Side-chain replacements in a minibinder for a DUF2000 protein

The binding site on this DUF2000 domain-containing protein from Actinomycetes poses a mixed chemical problem. Charged side chains, nonpolar patches and exposed loop backbone lie close together, and a binder that covers them has to make up for the water it displaces from the polar groups. The designs compared here are variants of a helical minibinder of 75 residues. Every gain, loss and unchanged result, like every structure described, is a computational estimate and not a measurement.

Target sequence: MTARFDTKIAILLRDDLESWQRLNVTAFLSSAVAGAEPALIGEPYADADGTEYLAMFRQPVLVFTGNADLLTTAHGRALSRGLKLAVFTEELFGTGNDEDNRAAVRAVPAEKLNLVGIALHGPKNAVDKVLKGASLHP

Starting binder sequence: MSKEERKKVEKDKLFQEIKKKYGEVSEMAIEEAMDLAEYAVAQGVSADETLEMIKGRPPKFREVVREFIERIKKI

In silico complex, binder last:
């Protein structure tokens, strides 16, 4: 008998992003969660010929949307609860490399981050409280 | 048994029931549907409102989400 997962993975995107931005932000934020919590990654895949493929998340990733104020509020809620948080700021669309990305975030105090997305993994109740007010992504 | 432990046991039981009832729906989709339903109940969002937000998902998936919402409210 397999028990349910005790945690959830959630991504909150700003609701005014274009399609390419939603895809890019979601992909990058997913990598942050996977890197922080390798246990979330399942077994490698294989096809009928035995060719192996890379493993992926072993549980769902839920995607939500909200406005900028909600992202700021959710950011604060996650930090106050001690949850690990990945962030993506609007400036990252304009930087040209990883080092410049980190510098752009470092330049801004937490409360003033221009967030376009956040991601977190944690206990289901805690994640839901952080996301209060968010809409499910269509 | 604490209130939280009782709820967990009831939710685990519900998950297994729905998984068996909707055998054609993958376990990953059942887990996702339950996570969405738990969020909706916690936010006070009705089943109809939730289903409107996910109107682009397959009809069977939306059916699973509705049942989870209705049943979780009773836990």
């Amino acid at each position: 008998m397999t028990a349910r997962f005790d945690t959830k993975i959630a991504i909150l995107l700003r609701d005014d992003l274009e399609s390419w931005q939603r895809l890019n932000v979601t992909a990058f934020l997913s990598s942050a969660v996977a890197g922080a919590e390798p246990a979330l990654i399942g077994e490698p895949y294989a096809d009928a010929d035995g060719t192996e493929y890379l493993a992926m998340f072993r549980q769902p990733v839920l995607v939500f949307t909200g406005n900028a104020d909600l992202l700021t509020t959710a950011h604060g809620r996650a930090l106050s609860r001690g949850l690990k948080l990945a962030v993506f700021t609007e400036e990252l669309f304009g930087t040209g490399n990883d080092e410049d990305n980190r510098a752009a975030v470092r330049a801004v105090p937490a409360e003033k981050l221009n967030l376009v997305g956040i991601a977190l993994h944690g206990p289901k109740n805690a994640v839901d409280k952080v996301l209060k007010g968010a809409s499910l992504h269509p | 048994m604490s209130k939280e432990e009782r709820k967990k046991v009831e939710k685990d039981k519900l998950f297994q029931e729905i998984k068996k009832k909707y055998g054609e729906v993958s376990e990953m989709a059942i887990e996702e549907a339950m996570d969405l339903a738990e969020y909706a109940v916690a936010q006070g969002v009705s089943a109809d409102e939730t289903l409107e937000m996910i109107k682009g998902r397959p009809p069977k998936f939306r059916e699973v989400v509705r049942e989870f919402i209705e049943r979780i409210k009773k836990i």

In the starting design, helix 2 makes most of the contacts. Its E31, D35 and E38 form salt bridges in the region of target R4 and K124, while its L36 and Y39 lie on a patch formed by target L62, F64, L131 and L136. Helix 1 meets the target's N-terminal loop, and helix 3 touches its C-terminal loop. Each design is made from, and compared with, the best design so far.

The first design carries M53Q in helix 3 and is more likely to bind, by the model. Methionine only rests against target L136, whereas glutamine keeps that contact and also hydrogen bonds to the L136 backbone. Giving this loop a polar partner probably accounts for the gain, and Q53 is carried forward.

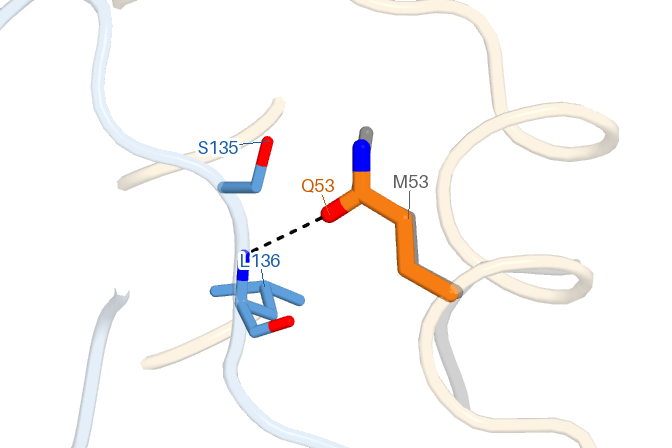
M53Q is shown beside target S135 and L136, with the old side chain in gray, the new one in orange and target residues in blue. Only one of the repeated predictions is pictured each time, with dashes for its possible hydrogen bonds; the text follows the consensus of the predictions, so the two can differ.

Combining E31F, M34W and Y39K in helix 2 is predicted to be very harmful, and the binder can no longer be placed on the target with confidence. Beforehand, E31 bonds to the target's F5 backbone and K124 side chain, M34 lies against target R4, and Y39 covers the nonpolar patch. All these sites change chemistry at once, so this design cannot apportion the blame. None of the replacements is kept.

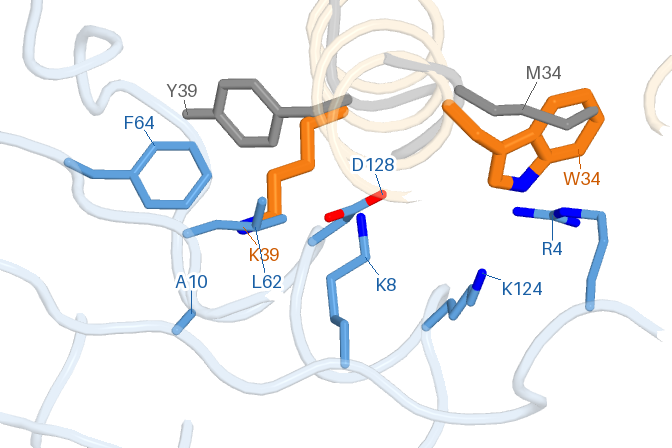
Y39K and M34W are laid onto the earlier design's pose, near target R4, K8, L62, F64, K124 and D128.

L36I, in helix 2, is predicted to be harmless. Leucine touches target L62 and L136, while isoleucine, which branches closer to the backbone, reaches only L136. Binder Y39 also loses touch with target L136. The interface seems to tolerate somewhat less packing here, but nothing is gained and L36 stays.

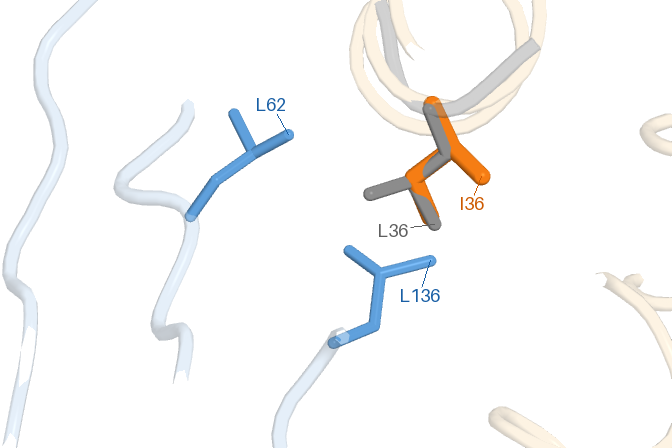
L36I is shown with target L62 and L136.

With D35W in helix 2, the design is far less likely to bind, by the model. The aspartate forms salt bridges with target R4 and K124 and fits against target K8 and L62, with a backbone hydrogen bond to that lysine. No reliable bound arrangement emerges with tryptophan. Lost charge and added bulk are both plausible causes, and D35 is retained.

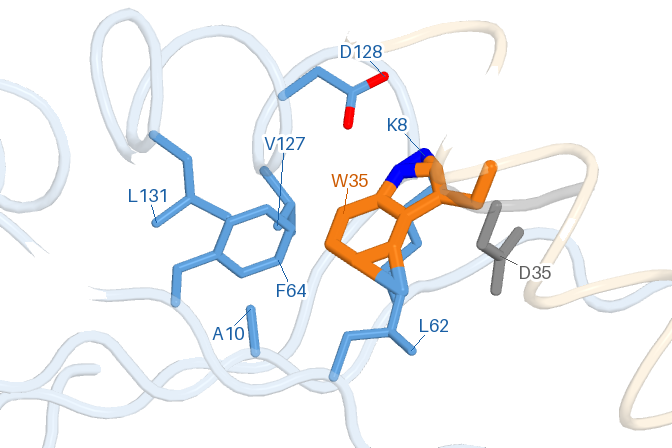
D35W is shown among target K8, A10, L62, F64, V127, D128 and L131.

Y39F leaves the design about as likely to bind, by the model. The tyrosine ring sits against target F64, D128, L131 and L136, and the residue hydrogen bonds to the backbone of target L131 and A134. Phenylalanine lacks the hydroxyl and loses those bonds, but preserves the packing and extends it to A134. This suggests that the ring matters more than the hydroxyl. The best design so far keeps Y39.

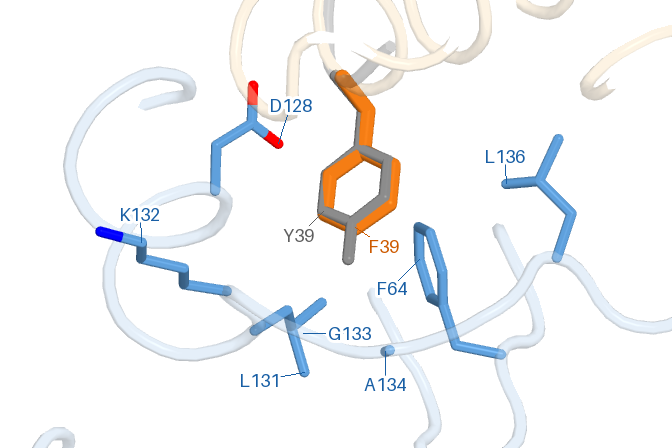
Y39F is shown with target F64, D128, L131 to A134, and L136.

K11L in helix 1, together with E31Q and Q43N in helix 2, is predicted to be helpful. L11 settles against target R4, which the like-charged lysine only grazes. Q31 gives up the salt bridge to target K124, but its amide, both a donor and an acceptor, bonds to the backbone of target A3 as well as F5. The shorter N43 moves its hydrogen bond from the backbone of target G133 to that of D128 and stays against target K132. Elsewhere, binder E38 picks up a salt bridge to K124, and binder F15 and K19 gain contacts with the target's N-terminal loop, although binder Y39 and I54 part from target L136. The credit belongs to the set, and all three replacements are carried forward.

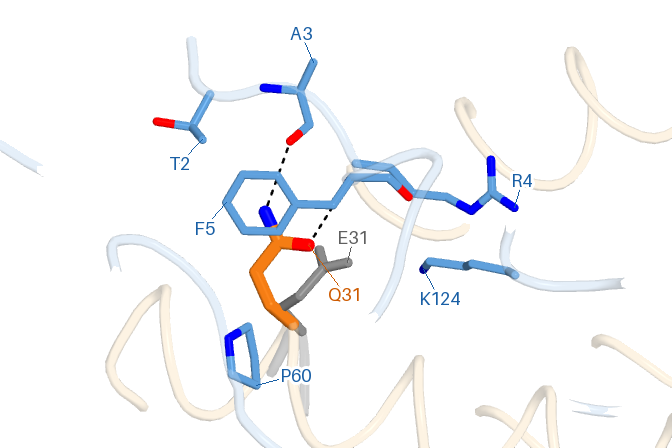
E31Q is shown with target T2 to F5, P60 and K124.

On its own, Y39K makes the design much less likely to bind, by the model, and no convincing complex forms. Lysine puts a flexible, charged chain where a ring lies against target F64, D128 and L131. Since phenylalanine is tolerated, losing that broad nonpolar surface is a likelier cause than losing the hydroxyl. Y39 remains.

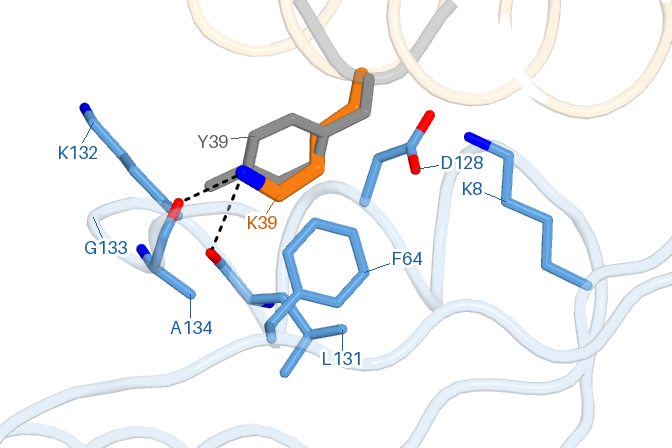
Y39K is shown with target K8, F64, D128 and L131 to A134.

The helix 2 replacement E27S is predicted to be harmless. Glutamate hydrogen bonds to target T2, which serine scarcely reaches, and the bond from binder K19 to the T2 backbone also disappears. These contacts near the tip of the target chain appear to contribute little. The replacement is not adopted.

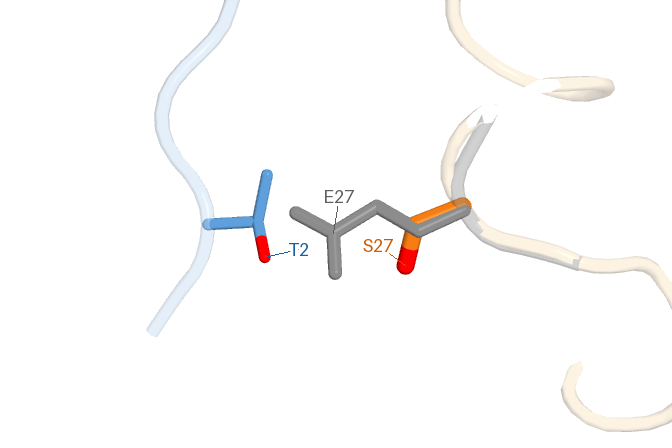
E27S is shown beside target T2.

A design with Q31A, E32L and Y39F is far less likely to bind, by the model. A31 has no lasting contact with the target, so the bonds to the backbone of target A3 and F5 are gone, and binder L11 and Q16 also let go of that loop. L32 touches target L62 as well as P60, F39 keeps the ring packing, and binder I54 and R57 gain contacts with the target's C-terminal loop. Losing the Q31 amide is a plausible cause, though it is not isolated here. The set is dropped.

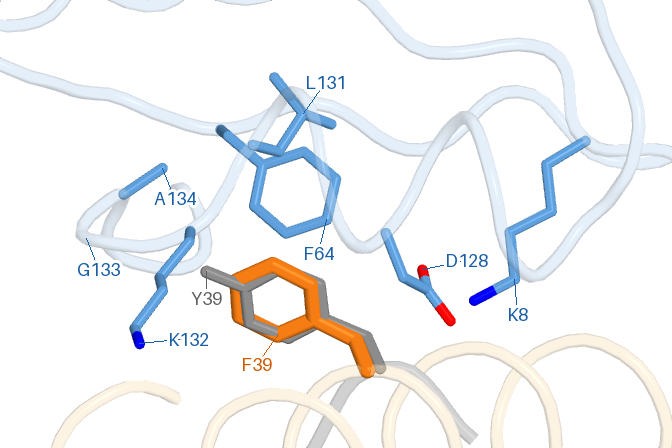
Y39F is shown among target K8, F64, D128 and L131 to A134.

Q31A and Y39F combined with N43F are predicted to be very harmful as well. Here A31 touches target F5 and P60, but again makes no hydrogen bonds. F43 lies against target D128, K129 and K132 without the asparagine's bond to the backbone, and binder K19 and E27 lose their bonds to target T2. Of the replacements shared with the previous design, Q31A is the stronger suspect, because Y39F alone is tolerated in an earlier background. None is kept.

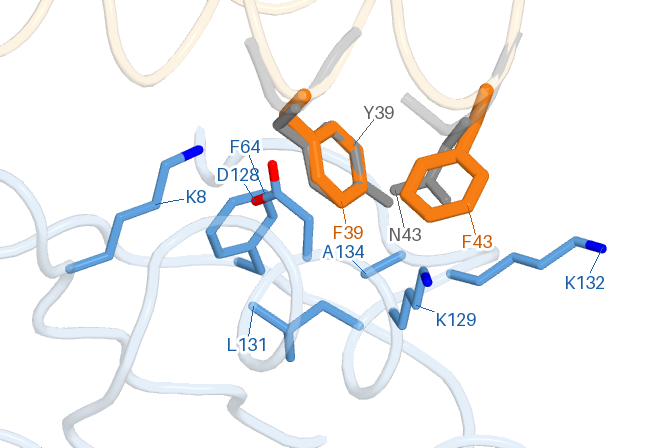
Y39F and N43F are shown with target K8, F64, D128, K129, L131, K132 and A134.

Reversing a charge in helix 2 with E38K leaves the design much less likely to bind, by the model. E38 pairs with target R4 and K124, and the lysine variant finds no dependable position on the target. The likely reason is that attraction to these basic residues turns into repulsion. E38 stays.

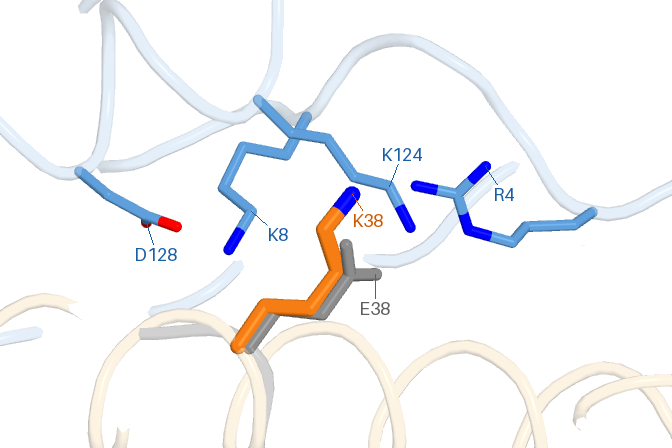
E38K is laid onto the earlier design's pose, near target R4, K8, K124 and D128.

Q31V is predicted to be harmful. Valine still touches target F5 and P60, but its side chain cannot hydrogen bond to the backbone of target A3 and F5. Binder F15, K19 and M28 also lose contacts with target A3, T2 and R58, respectively. This single replacement supports the idea that packing alone is not enough at position 31, and Q31 is retained.

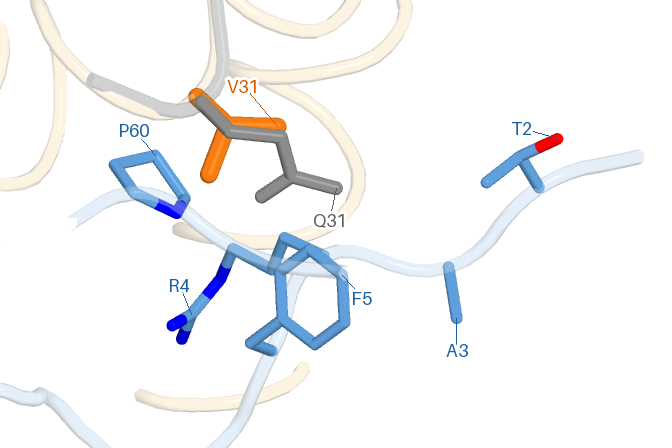
Q31V is shown with target T2 to F5 and P60.

In helix 4, E63K is predicted to be harmless. Neither side chain makes a lasting contact with the target, which probably explains why a charge reversal here matters so much less than at position 38. It is not carried forward.

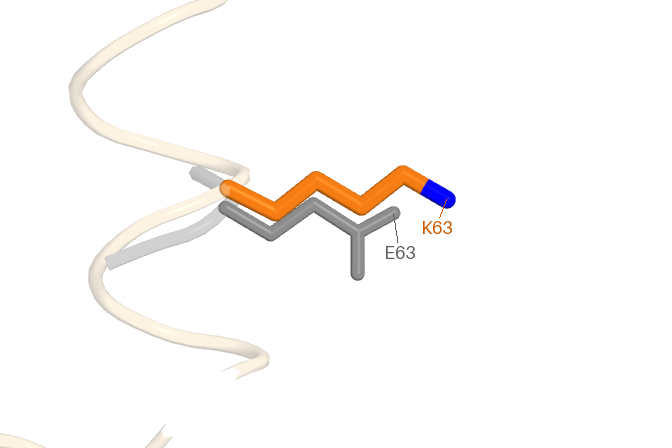
E63K is shown with no target residue close enough to be drawn.

With Q31Y, the design is less likely to bind, by the model. Like valine, tyrosine touches target F5 and P60 without bonding to the loop backbone, and the same contacts of binder F15, K19 and M28 are lost. Extra packing of binder E38 against target K124 does not make up for it. A small and a large side chain both fall short, which points to the placement of the amide more than to size. Q31 stays.

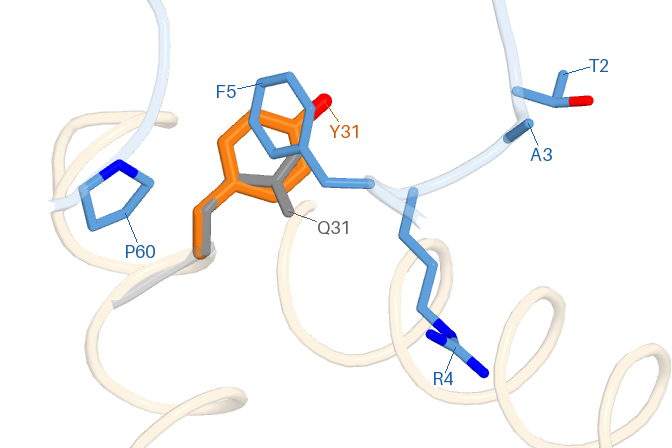
Q31Y is shown with target T2 to F5 and P60.

M34D, in helix 2, is predicted to be helpful. Methionine merely leans on target R4, whereas aspartate forms salt bridges with both R4 and K124 of the target. Binder Y39 also gains a hydrogen bond to the backbone of target G133. Another carboxylate beside binder D35 and E38 appears to suit this positively charged surface, and D34 joins the best design so far.

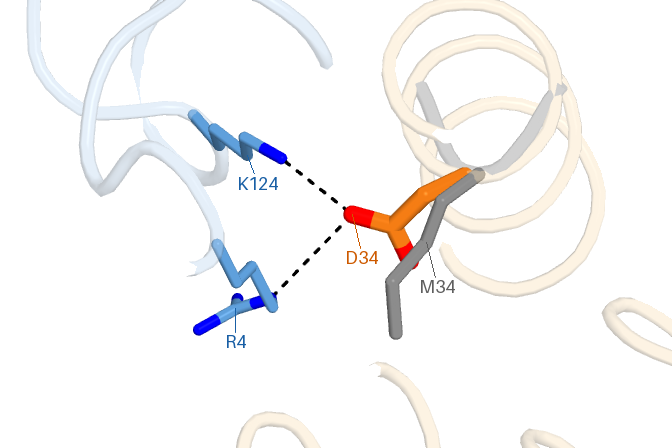
M34D is shown with target R4 and K124.

L36M makes the design more likely to bind, by the model. Methionine touches target L62 and L136 just as leucine does. Binder I54 takes over from Q53 in packing against L136, and binder F15 loses touch with target A3. The flexible, unbranched chain may fit the patch better, but the contacts do not clearly explain the gain. M36 is carried forward.

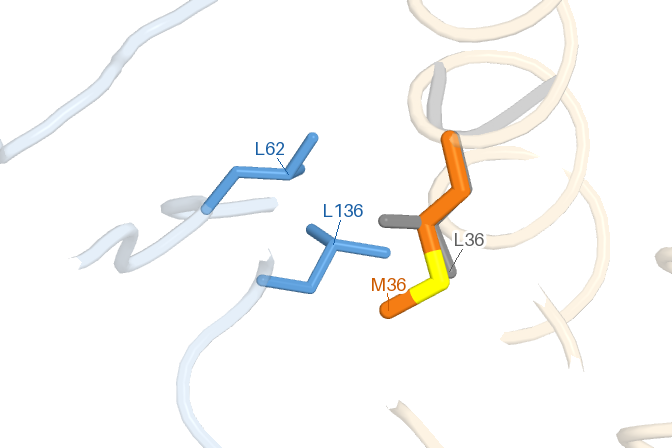
L36M is shown with target L62 and L136.

Together, L11E, M36R and N43S are predicted to be very harmful. E11 adds a salt bridge to target R4. R36 stays on target L136 but leaves L62, bonding instead to the backbone of target H137 and P138. S43 loses hold of target D128 and K132, while binder Y39 and Q53 lose backbone hydrogen bonds with target D128 and L136, respectively. A charge on the nonpolar patch and a shortened side chain at position 43 could each outweigh the new bonds, but their effects cannot be separated. The set is discarded.

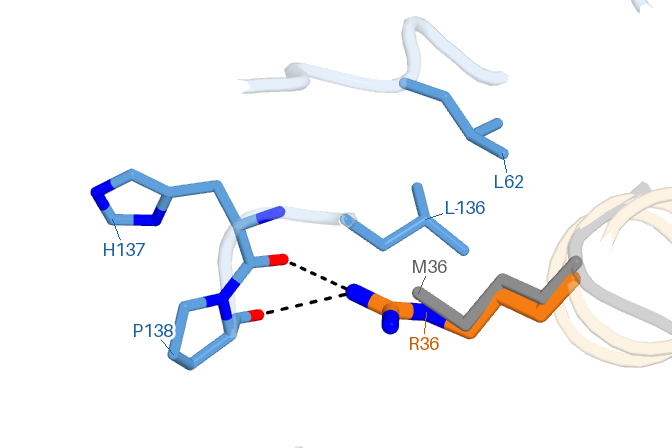
M36R is shown with target L62, L136, H137 and P138.

After Q16E in helix 1, the design is about as likely to bind as before, by the model. Glutamine touches target M1 and bonds to the backbone of target T2, while glutamate only brushes this loop. Binder K19 regains its bond to T2 and binder F15 returns to target A3, which may compensate. Q16 is kept.

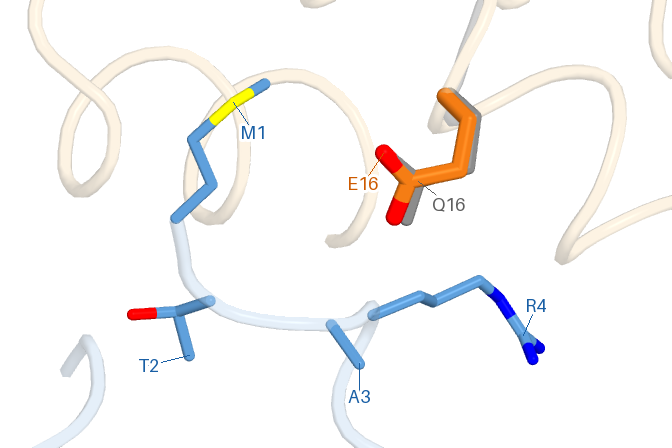
Q16E is shown with target M1, T2, A3 and R4.

A42L, in helix 2, is predicted to be harmless. Alanine hardly reaches target D128, and leucine packs against it. There seems to be room for the larger side chain, but a nonpolar contact with a charged residue may offer little. A42 stays.

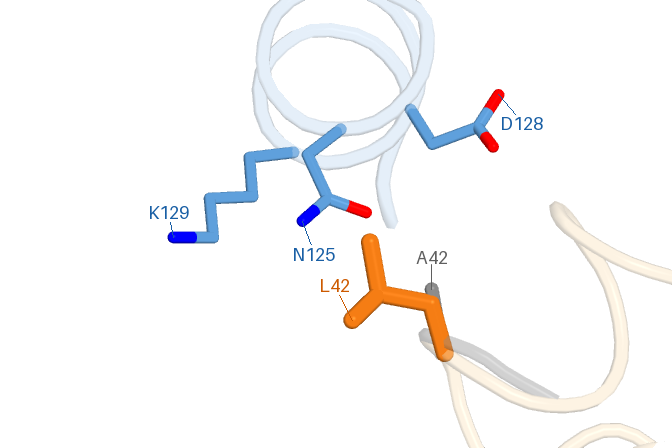
A42L is shown with target N125, D128 and K129.

The best design overall carries K11L, E31Q, M34D, L36M, Q43N and M53Q. It is far more likely to bind than the starting design, by the model, and its interface is predicted with confidence.

Final binder sequence: MSKEERKKVELDKLFQEIKKKYGEVSEMAIQEADDMAEYAVANGVSADETLEQIKGRPPKFREVVREFIERIKKI

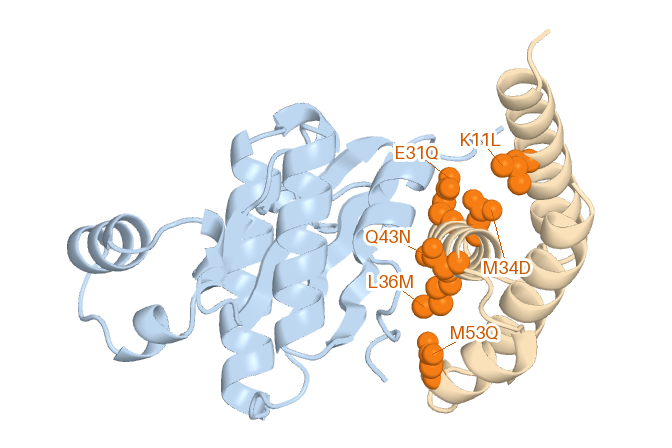
The whole final complex is shown with the target in pale blue, the binder in pale orange and the side chains that differ from the start as orange spheres.

Against this target, the predictions favor a helix that matches each part of the surface with its own chemistry. Acidic side chains at binder positions 34, 35 and 38 face target R4 and K124. An aromatic ring at 39, either tyrosine or phenylalanine, covers target F64 and L131, and a nonpolar chain at 36, with methionine the best of those tried, lies on target L62 and L136. Glutamine at 31 bonds to the backbone of target A3 and F5, and glutamine at 53 to that of target L136. Binder L11 and N43 are supported only as part of a combination, and the single replacements tried at 16, 27, 42 and 63 make little difference. The predictions disfavor lysine at 38 or 39, tryptophan at 35, and side chains at 31 that pack against the target's loop without hydrogen bonding to it.